Designing a minibinder against a bacterial DUF4406 domain-containing protein

Our target was a bacterial DUF4406 domain-containing protein, with this sequence: MLYYTLATFSKTADMIIGVAGPYSADTEAQRQANLNRLNEAAAILLAKGHIPLIGINAALPVVDAAHVPDRYQAIMDISMAVIDKCEALLLIAESRGANMERDHILAKGLPVYYSIEEIPDRKI

The starting binder, 86 residues long, had this sequence: MLSAEEAAERAMNILEWLKRSKFMPEQNLEAYEKFLENAVEAVKGTEYEEEVRYVLKEFKKRKKYFKKENKKRKKKKEEEEEEEEE

Co-folded model of the target and the binder:
Amino acid sequence: MLYYTLATFSKTADMIIGVAGPYSADTEAQRQANLNRLNEAAAILLAKGHIPLIGINAALPVVDAAHVPDRYQAIMDISMAVIDKCEALLLIAESRGANMERDHILAKGLPVYYSIEEIPDRKI
Amino acid sequence: MLSAEEAAERAMNILEWLKRSKFMPEQNLEAYEKFLENAVEAVKGTEYEEEVRYVLKEFKKRKKYFKKENKKRKKKKEEEEEEEEE
């Protein structure tokens, strides 16, 4: 009885899923490729019926418009605030910043997925 | 500041995920165990206490399974590399 009730609760909700992975690179072309990989993974999650959020996408336009003394810290602060609102994380590849976001979600007892195949489709 | 209901829900979700997973990194296992131990404290005296304690017990069994499977994969790979060098 109780297992059925709890399982029914958790299986009926779509998820807000953070997508984390590398951004920083020596070239603009590689930075753009890194963003493309994040966006492509997020697009697949959206097609599965989830709500994908990418912290770096929220951070970059703000930090580019602001003239902050520590660009990296501002990006990480904004990105982490976005990730903190998520119910799960997809880690597409490791990096210092992505690993911090992963560890944050893990500490909350929330799922960290390492492949899109692990993430169930949300029924529409 | 999770409610007892939220802590119990996350605990059950962790266990269900471990049951259906083929691979679980040790860092995930360690973080989830810590979360479950805190969840037991969060649900004390509530209707969820027995369930969360059961979940932690089953999680520890599953953790041992993944640790053994990870050692087997590592040892098997090392043995295959040695045999090919012969």
């Amino acid at each position: 009885m109780l297992y059925y009730t709890l399982a029914t609760f958790s299986k009926t909700a779509d998820m807000i899923i953070g997508v984390a992975g590398p951004y920083s690179a020596d070239t603009e072309a590689q930075r753009q490729a890194n963003l493309n990989r994040l966006n492509e993974a997020a697009a697949i999650l959206l097609a599965k019926g989830h709500i994908p959020l990418i912290g770096i996408n929220a951070a970059l336009p703000v930090v580019d418009a602001a003239h902050v003394p520590d660009r990296y810290q501002a990006i990480m602060d904004i990105s982490m605030a976005v990730i903190d609102k998520c119910e799960a994380l997809l880690l597409i590849a490791e990096s210092r910043g992505a690993n911090m976001e992963r560890d944050h979600i893990l500490a909350k007892g929330l799922p960290v997925y390492y492949s899109i195949e692990e993430i169930p489709d949300r029924k529409i | 500041m999770l409610s007892a209901e939220e802590a119990a829900e996350r605990a059950m979700n962790i266990l269900e995920w471990l049951k259906r997973s083929k691979f679980m990194p040790e860092q995930n296992l360690e973080a989830y165990e810590k979360f479950l131990e805190n969840a037991v404290e969060a649900v004390k005296g509530t209707e969820y206490e027995e369930e969360v304690r059961y979940v932690l017990k089953e999680f520890k069994k599953r953790k041992k399974y993944f640790k053994k499977e990870n050692k087997k994969r590592k040892k098997k790979k090392e043995e295959e590399e040695e045999e090919e060098e012969e």

Every structure and outcome here was computed rather than measured, so take each binding effect as a prediction.

The first step changed the binder's glutamine 27 to glutamate and valine 43 to threonine. With both included, the binder was predicted to outbind the starting design, and it became the parent for further mutations. Gln27, on helix 2, had hydrogen-bonded to the target's Arg102, whereas Glu27 sat near the target's Glu94, another negative charge. Position 43 made no steady contact either way. The binder shifted and brought its Phe23 against the target's Tyr114, which may have helped, but we could credit neither mutation alone.

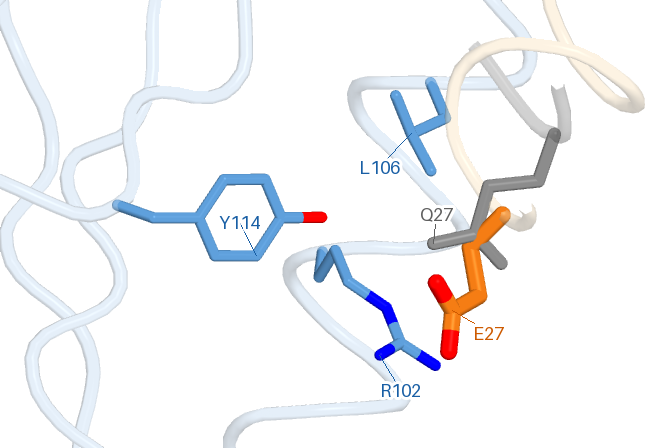
Glutamine 27 to glutamate, with the old side chain gray, the new one orange, and the target's Arg102, Leu106 and Tyr114 blue. These views use one predicted model apiece and draw its polar contacts as dashes; only those that persist from model to model count as bonds in the text.

Next came glutamate 27 to aspartate, a large regression in predicted binding. The shorter side chain no longer sat near the target's Glu94 but found no lasting partner, and the binder's Phe23 came off the target's Tyr114. That lost packing may have outweighed any relief from repulsion. We kept glutamate.

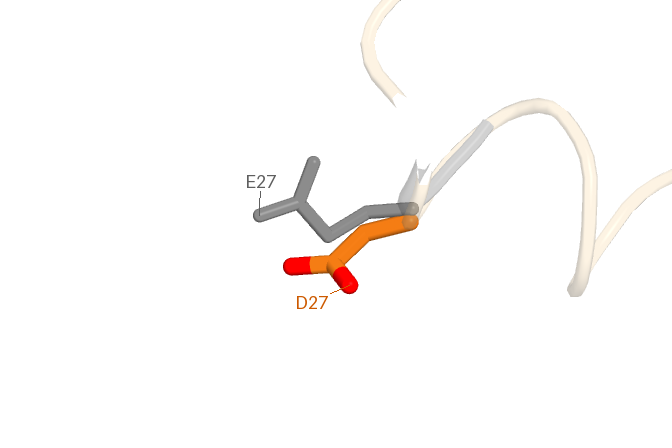
Glutamate 27 to aspartate, with the old binder laid onto the new pose.

With arginine 10 to tryptophan, on helix 1, modelled engagement with the target faded sharply. Arg10 had hydrogen-bonded to the backbone of the target's Lys108 while resting against its Leu110. The variant had no reliable placement, so we could only infer that a rigid, bulky ring was a poor substitute for that flexible arm.

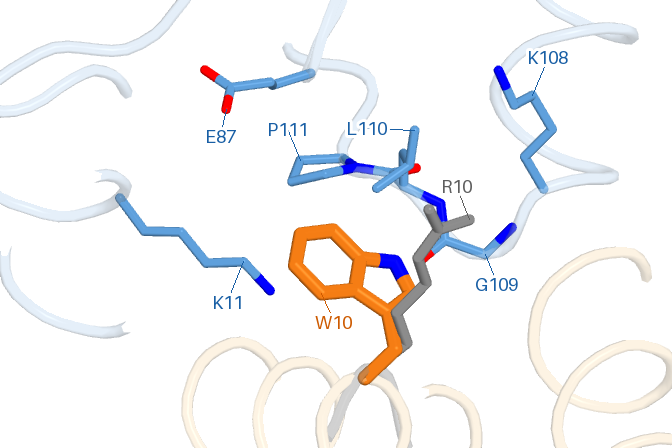
Arginine 10 to tryptophan, laid onto the parent's pose near the target's Lys108, Gly109, Leu110 and Pro111.

We then paired arginine 10 to alanine with glutamate 27 to lysine. Carrying both, the binder was expected to fall far short of the parent. No trustworthy arrangement emerged. Alanine cannot supply arginine's side-chain hydrogen bond, and lysine reversed the charge at position 27, but the two effects could not be separated.

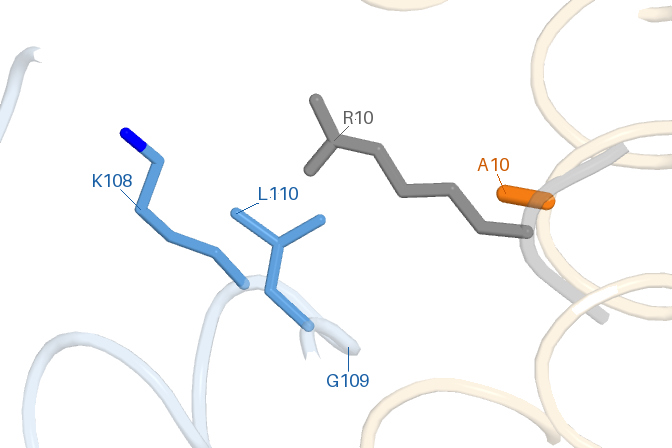
Arginine 10 to alanine, laid onto the parent's pose beside the target's Lys108, Gly109 and Leu110.

Proline 25 to leucine, together with glutamate 27 to isoleucine, registered as a predicted regression. Loop position 25 still leaned on the target's Tyr114, and Ile27 now lay against the target's Arg102 and Leu106. However, the binder's Phe23 lost its contact with Tyr114. Either mutation could have been responsible, and neither was kept.

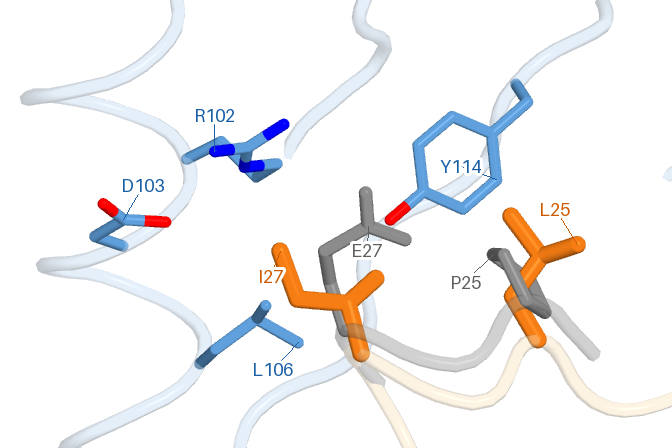
Proline 25 to leucine and glutamate 27 to isoleucine, with the target's Arg102, Asp103, Leu106 and Tyr114.

When we changed arginine 10 to leucine, computed engagement dropped steeply. The binder found no convincing position on the target. Leucine's side chain cannot donate a hydrogen bond to the backbone of the target's Lys108, which suggested that hydrophobicity alone was not enough here.

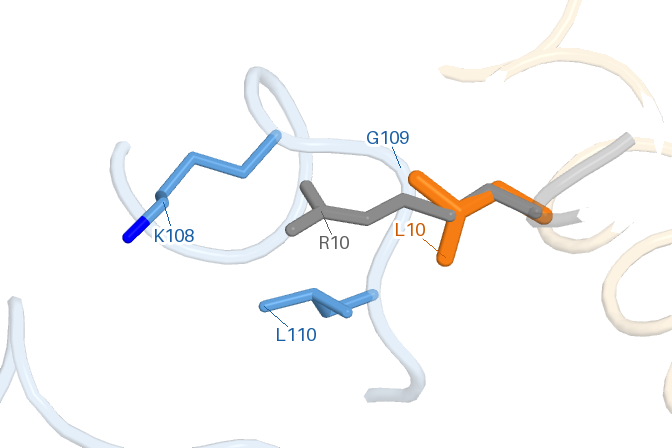
Arginine 10 to leucine, with the target's Lys108, Gly109 and Leu110.

Further along helix 1, we changed tryptophan 17 to arginine. With this mutation, the binder was predicted to outbind the parent, and it took over that role. Tryptophan had covered the target's Pro111, Val112 and Tyr113. Arginine kept only Pro111 but added a hydrogen bond to the backbone of the target's Gly109. The binder moved, losing the packing of its Phe23 and the hydrogen bond from its Tyr32 to the backbone of the target's Val112. Perhaps this target loop suited a flexible donor better than a broad ring.

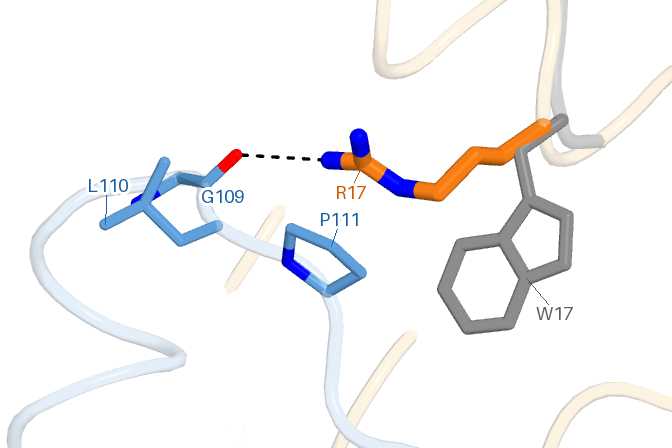
Tryptophan 17 to arginine, with the old binder laid onto the new pose beside the target's Gly109, Leu110 and Pro111.

Arginine 10 to lysine came out as a large predicted setback. Lysine preserved the positive charge and the hydrogen bond to the target's Lys108 backbone, but contact with the target's Leu110 disappeared and the binder shifted. Apparently, arginine's size and flat tip mattered along with its charge.

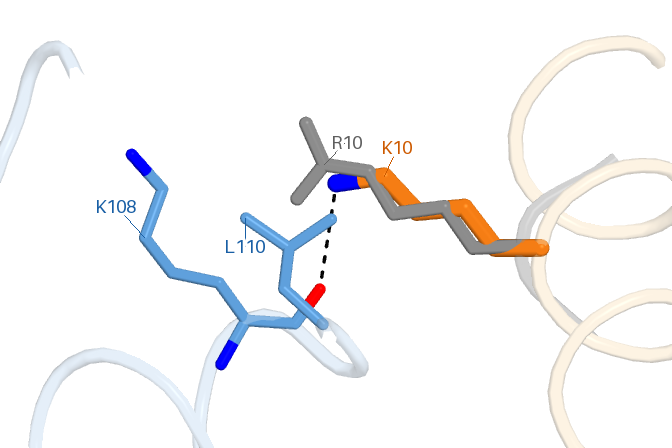
Arginine 10 to lysine, with the target's Lys108 and Leu110.

With methionine 12 to leucine, on helix 1, predicted engagement held steady. Neither side chain touched the target consistently, and the parent stayed as it was.

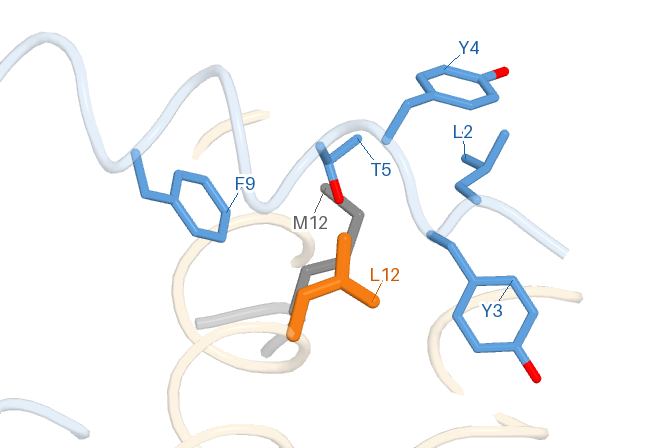
Methionine 12 to leucine, with the target's Leu2, Tyr3, Tyr4, Thr5 and Phe9.

We next changed glutamate 27 to tyrosine. With that in place, the binder was expected to outbind the parent, and we carried it forward. By now, Glu27 had formed a salt bridge with the target's Arg102, though it remained near the target's Glu94. Tyrosine traded both interactions for packing against the target's Arg102, Leu106 and Tyr114, while the binder's Asn28 stopped packing against Tyr114. A neutral ring spanning the target's helix and loop plausibly offered more than a charge caught between attraction and repulsion.

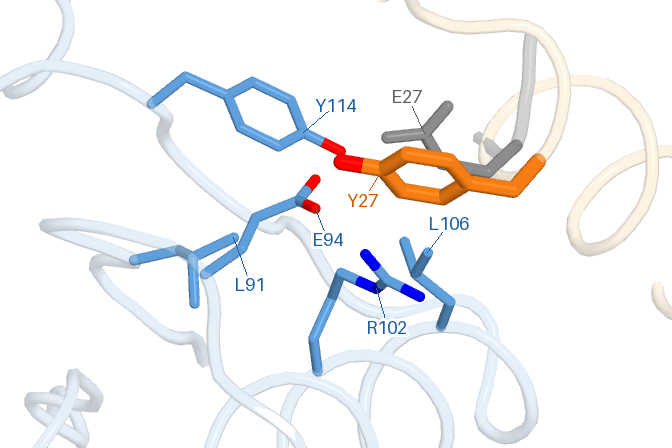
Glutamate 27 to tyrosine, with the target's Leu91, Glu94, Arg102, Leu106 and Tyr114.

Arginine 10 to tyrosine marked a large regression in computed binding. The ring still lay against the target's Leu110 but lost the hydrogen bond to its Lys108 backbone. The binder's Tyr27 also left the target's Tyr114. Hydrogen bonds gained elsewhere, from Arg17 to the target's Gly109 backbone and from Tyr27 to the target's Arg102 and Asp103, evidently did not compensate. Taken with lysine, this suggested that position 10 needed both of its contacts.

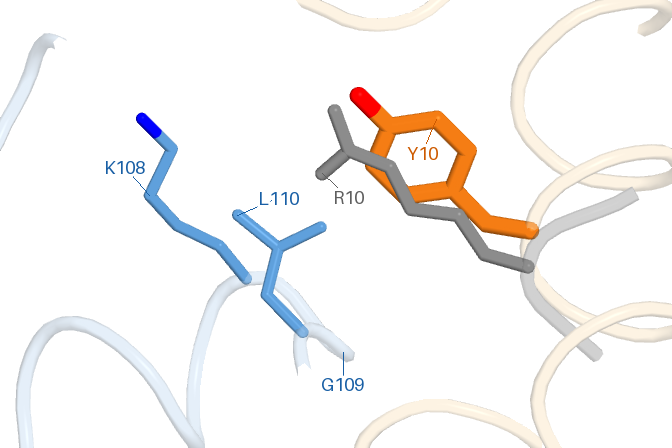
Arginine 10 to tyrosine, with the target's Lys108, Gly109 and Leu110.

We combined isoleucine 14 to leucine with alanine 31 to glycine, and modelled engagement weakened greatly. On helix 1, Ile14 had rested on the target's Gly109, a contact leucine did not maintain. On helix 2, Ala31 had pressed against the target's Leu106, which glycine only grazed. The binder's Tyr27 also came away from the target's Leu106 and Tyr114. The fit seemed to loosen, though we could not divide the blame.

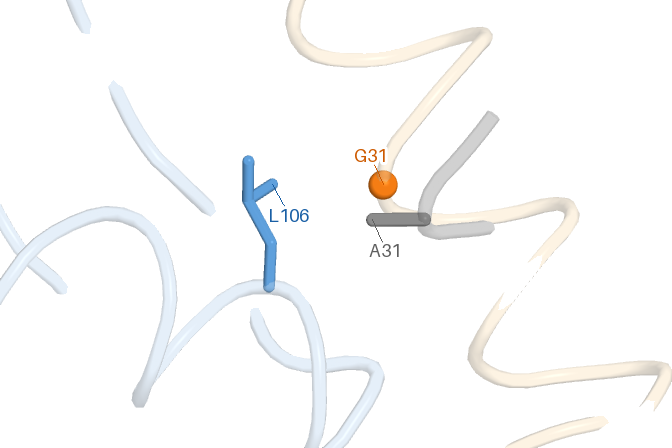
Alanine 31 to glycine, with the target's Leu106.

Given glutamate 51 to isoleucine, on helix 3, the binder was predicted to track the parent closely. Glu51 had touched the target's Leu2 in the starting design but had no stable contact in this parent. Isoleucine made none either, although the binder shifted. We kept glutamate.

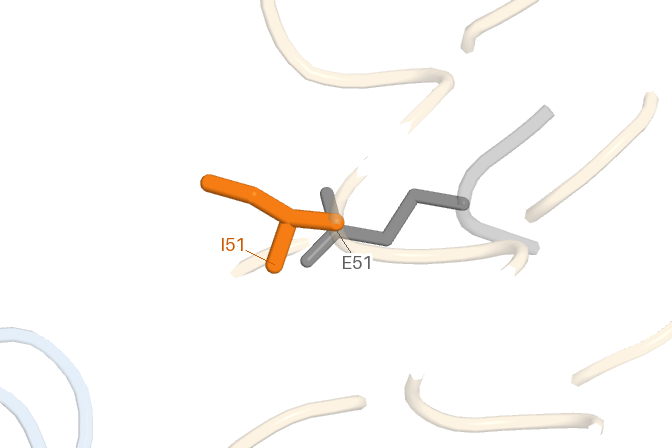
Glutamate 51 to isoleucine, in close-up.

Serine 21 to asparagine brought essentially no predicted change. Neither residue at this loop position held on to the target. The hydrogen bond from the binder's Arg17 to the target's Gly109, which came and went between models, reappeared without evident benefit. Serine stayed.

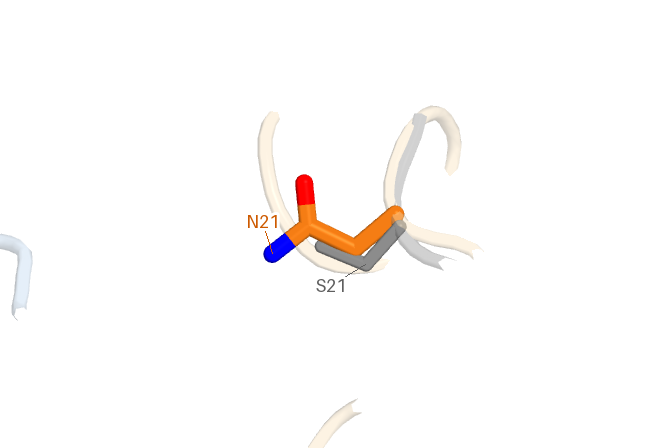
Serine 21 to asparagine, in close-up.

With alanine 31 to arginine, expected engagement fell a long way. Arginine still touched the target's Leu106, but the binder moved and its Tyr27 lost the target's Tyr114. The long side chain probably crowded a space suited to a methyl group.

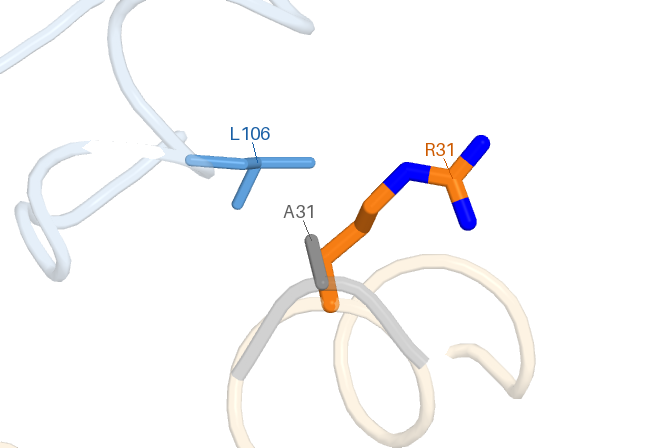
Alanine 31 to arginine, with the target's Leu106.

We revisited methionine 12 to leucine, now with glutamate 79 to arginine on helix 3. With both present, the binder was predicted to roughly match the parent. Neither position made steady contact before or after, and neither mutation was retained.

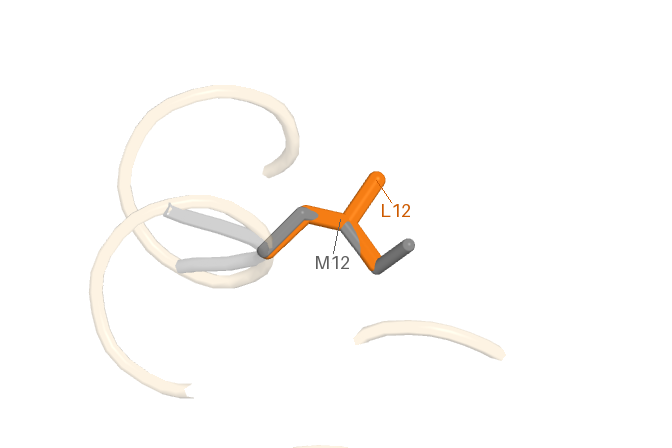
Methionine 12 to leucine, in close-up.

Glutamate 51 to isoleucine, paired with glutamate 69 to lysine, left computed binding about the same. Both helix 3 positions lacked a lasting partner on the target, which probably explained the indifference to their charge. The parent stood.

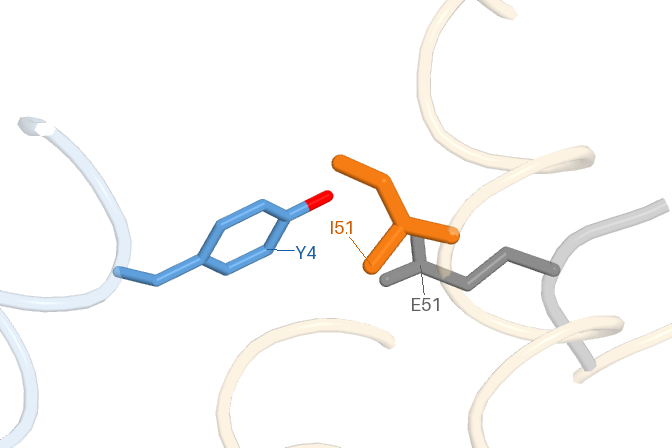
Glutamate 51 to isoleucine, with the target's Tyr4.

The best design overall therefore carried tryptophan 17 to arginine, glutamine 27 to tyrosine by way of glutamate, and valine 43 to threonine, which was never tested alone. It was predicted to bind far better than the starting design, with a confidently modelled interface.

Its sequence was: MLSAEEAAERAMNILERLKRSKFMPEYNLEAYEKFLENAVEATKGTEYEEEVRYVLKEFKKRKKYFKKENKKRKKKKEEEEEEEEE

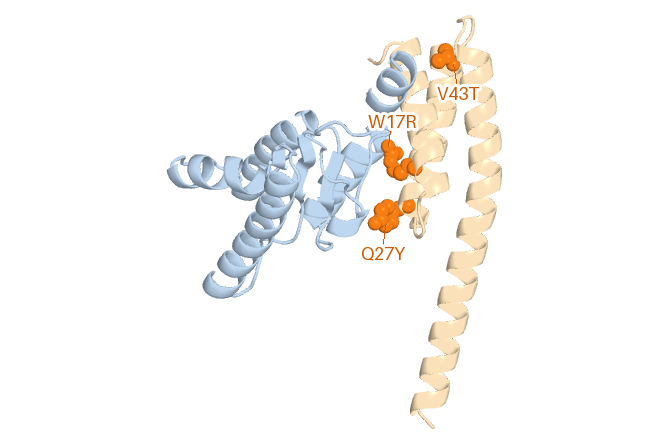
The whole final complex, with the target pale blue, the binder pale orange, and side chains that differ from the start as orange spheres.

So what did this target want from a binder? Along the target's stretch from Lys108 to Pro111, the predictions favored backbone hydrogen bonds combined with close packing. The binder's Arg10 supplied both, and no replacement we tried came close. Arginine was also preferred to tryptophan at position 17, while Ile14 covered the target's Gly109. Around the target's Arg102, Leu106 and Tyr114, the predictions favored an aromatic tyrosine at binder position 27 and a small alanine at 31. The binder's Pro25, Asn28, Tyr32 and Phe35 completed the interface, though their individual contributions went untested.

The predictions argued against replacing Arg10, putting a short acid at 27 or a long arginine at 31, and giving up the packing at 14 and 31 together. They offered little reward for the mutations at binder positions 12, 21, 51, 69 and 79, which had no steady hold on the target.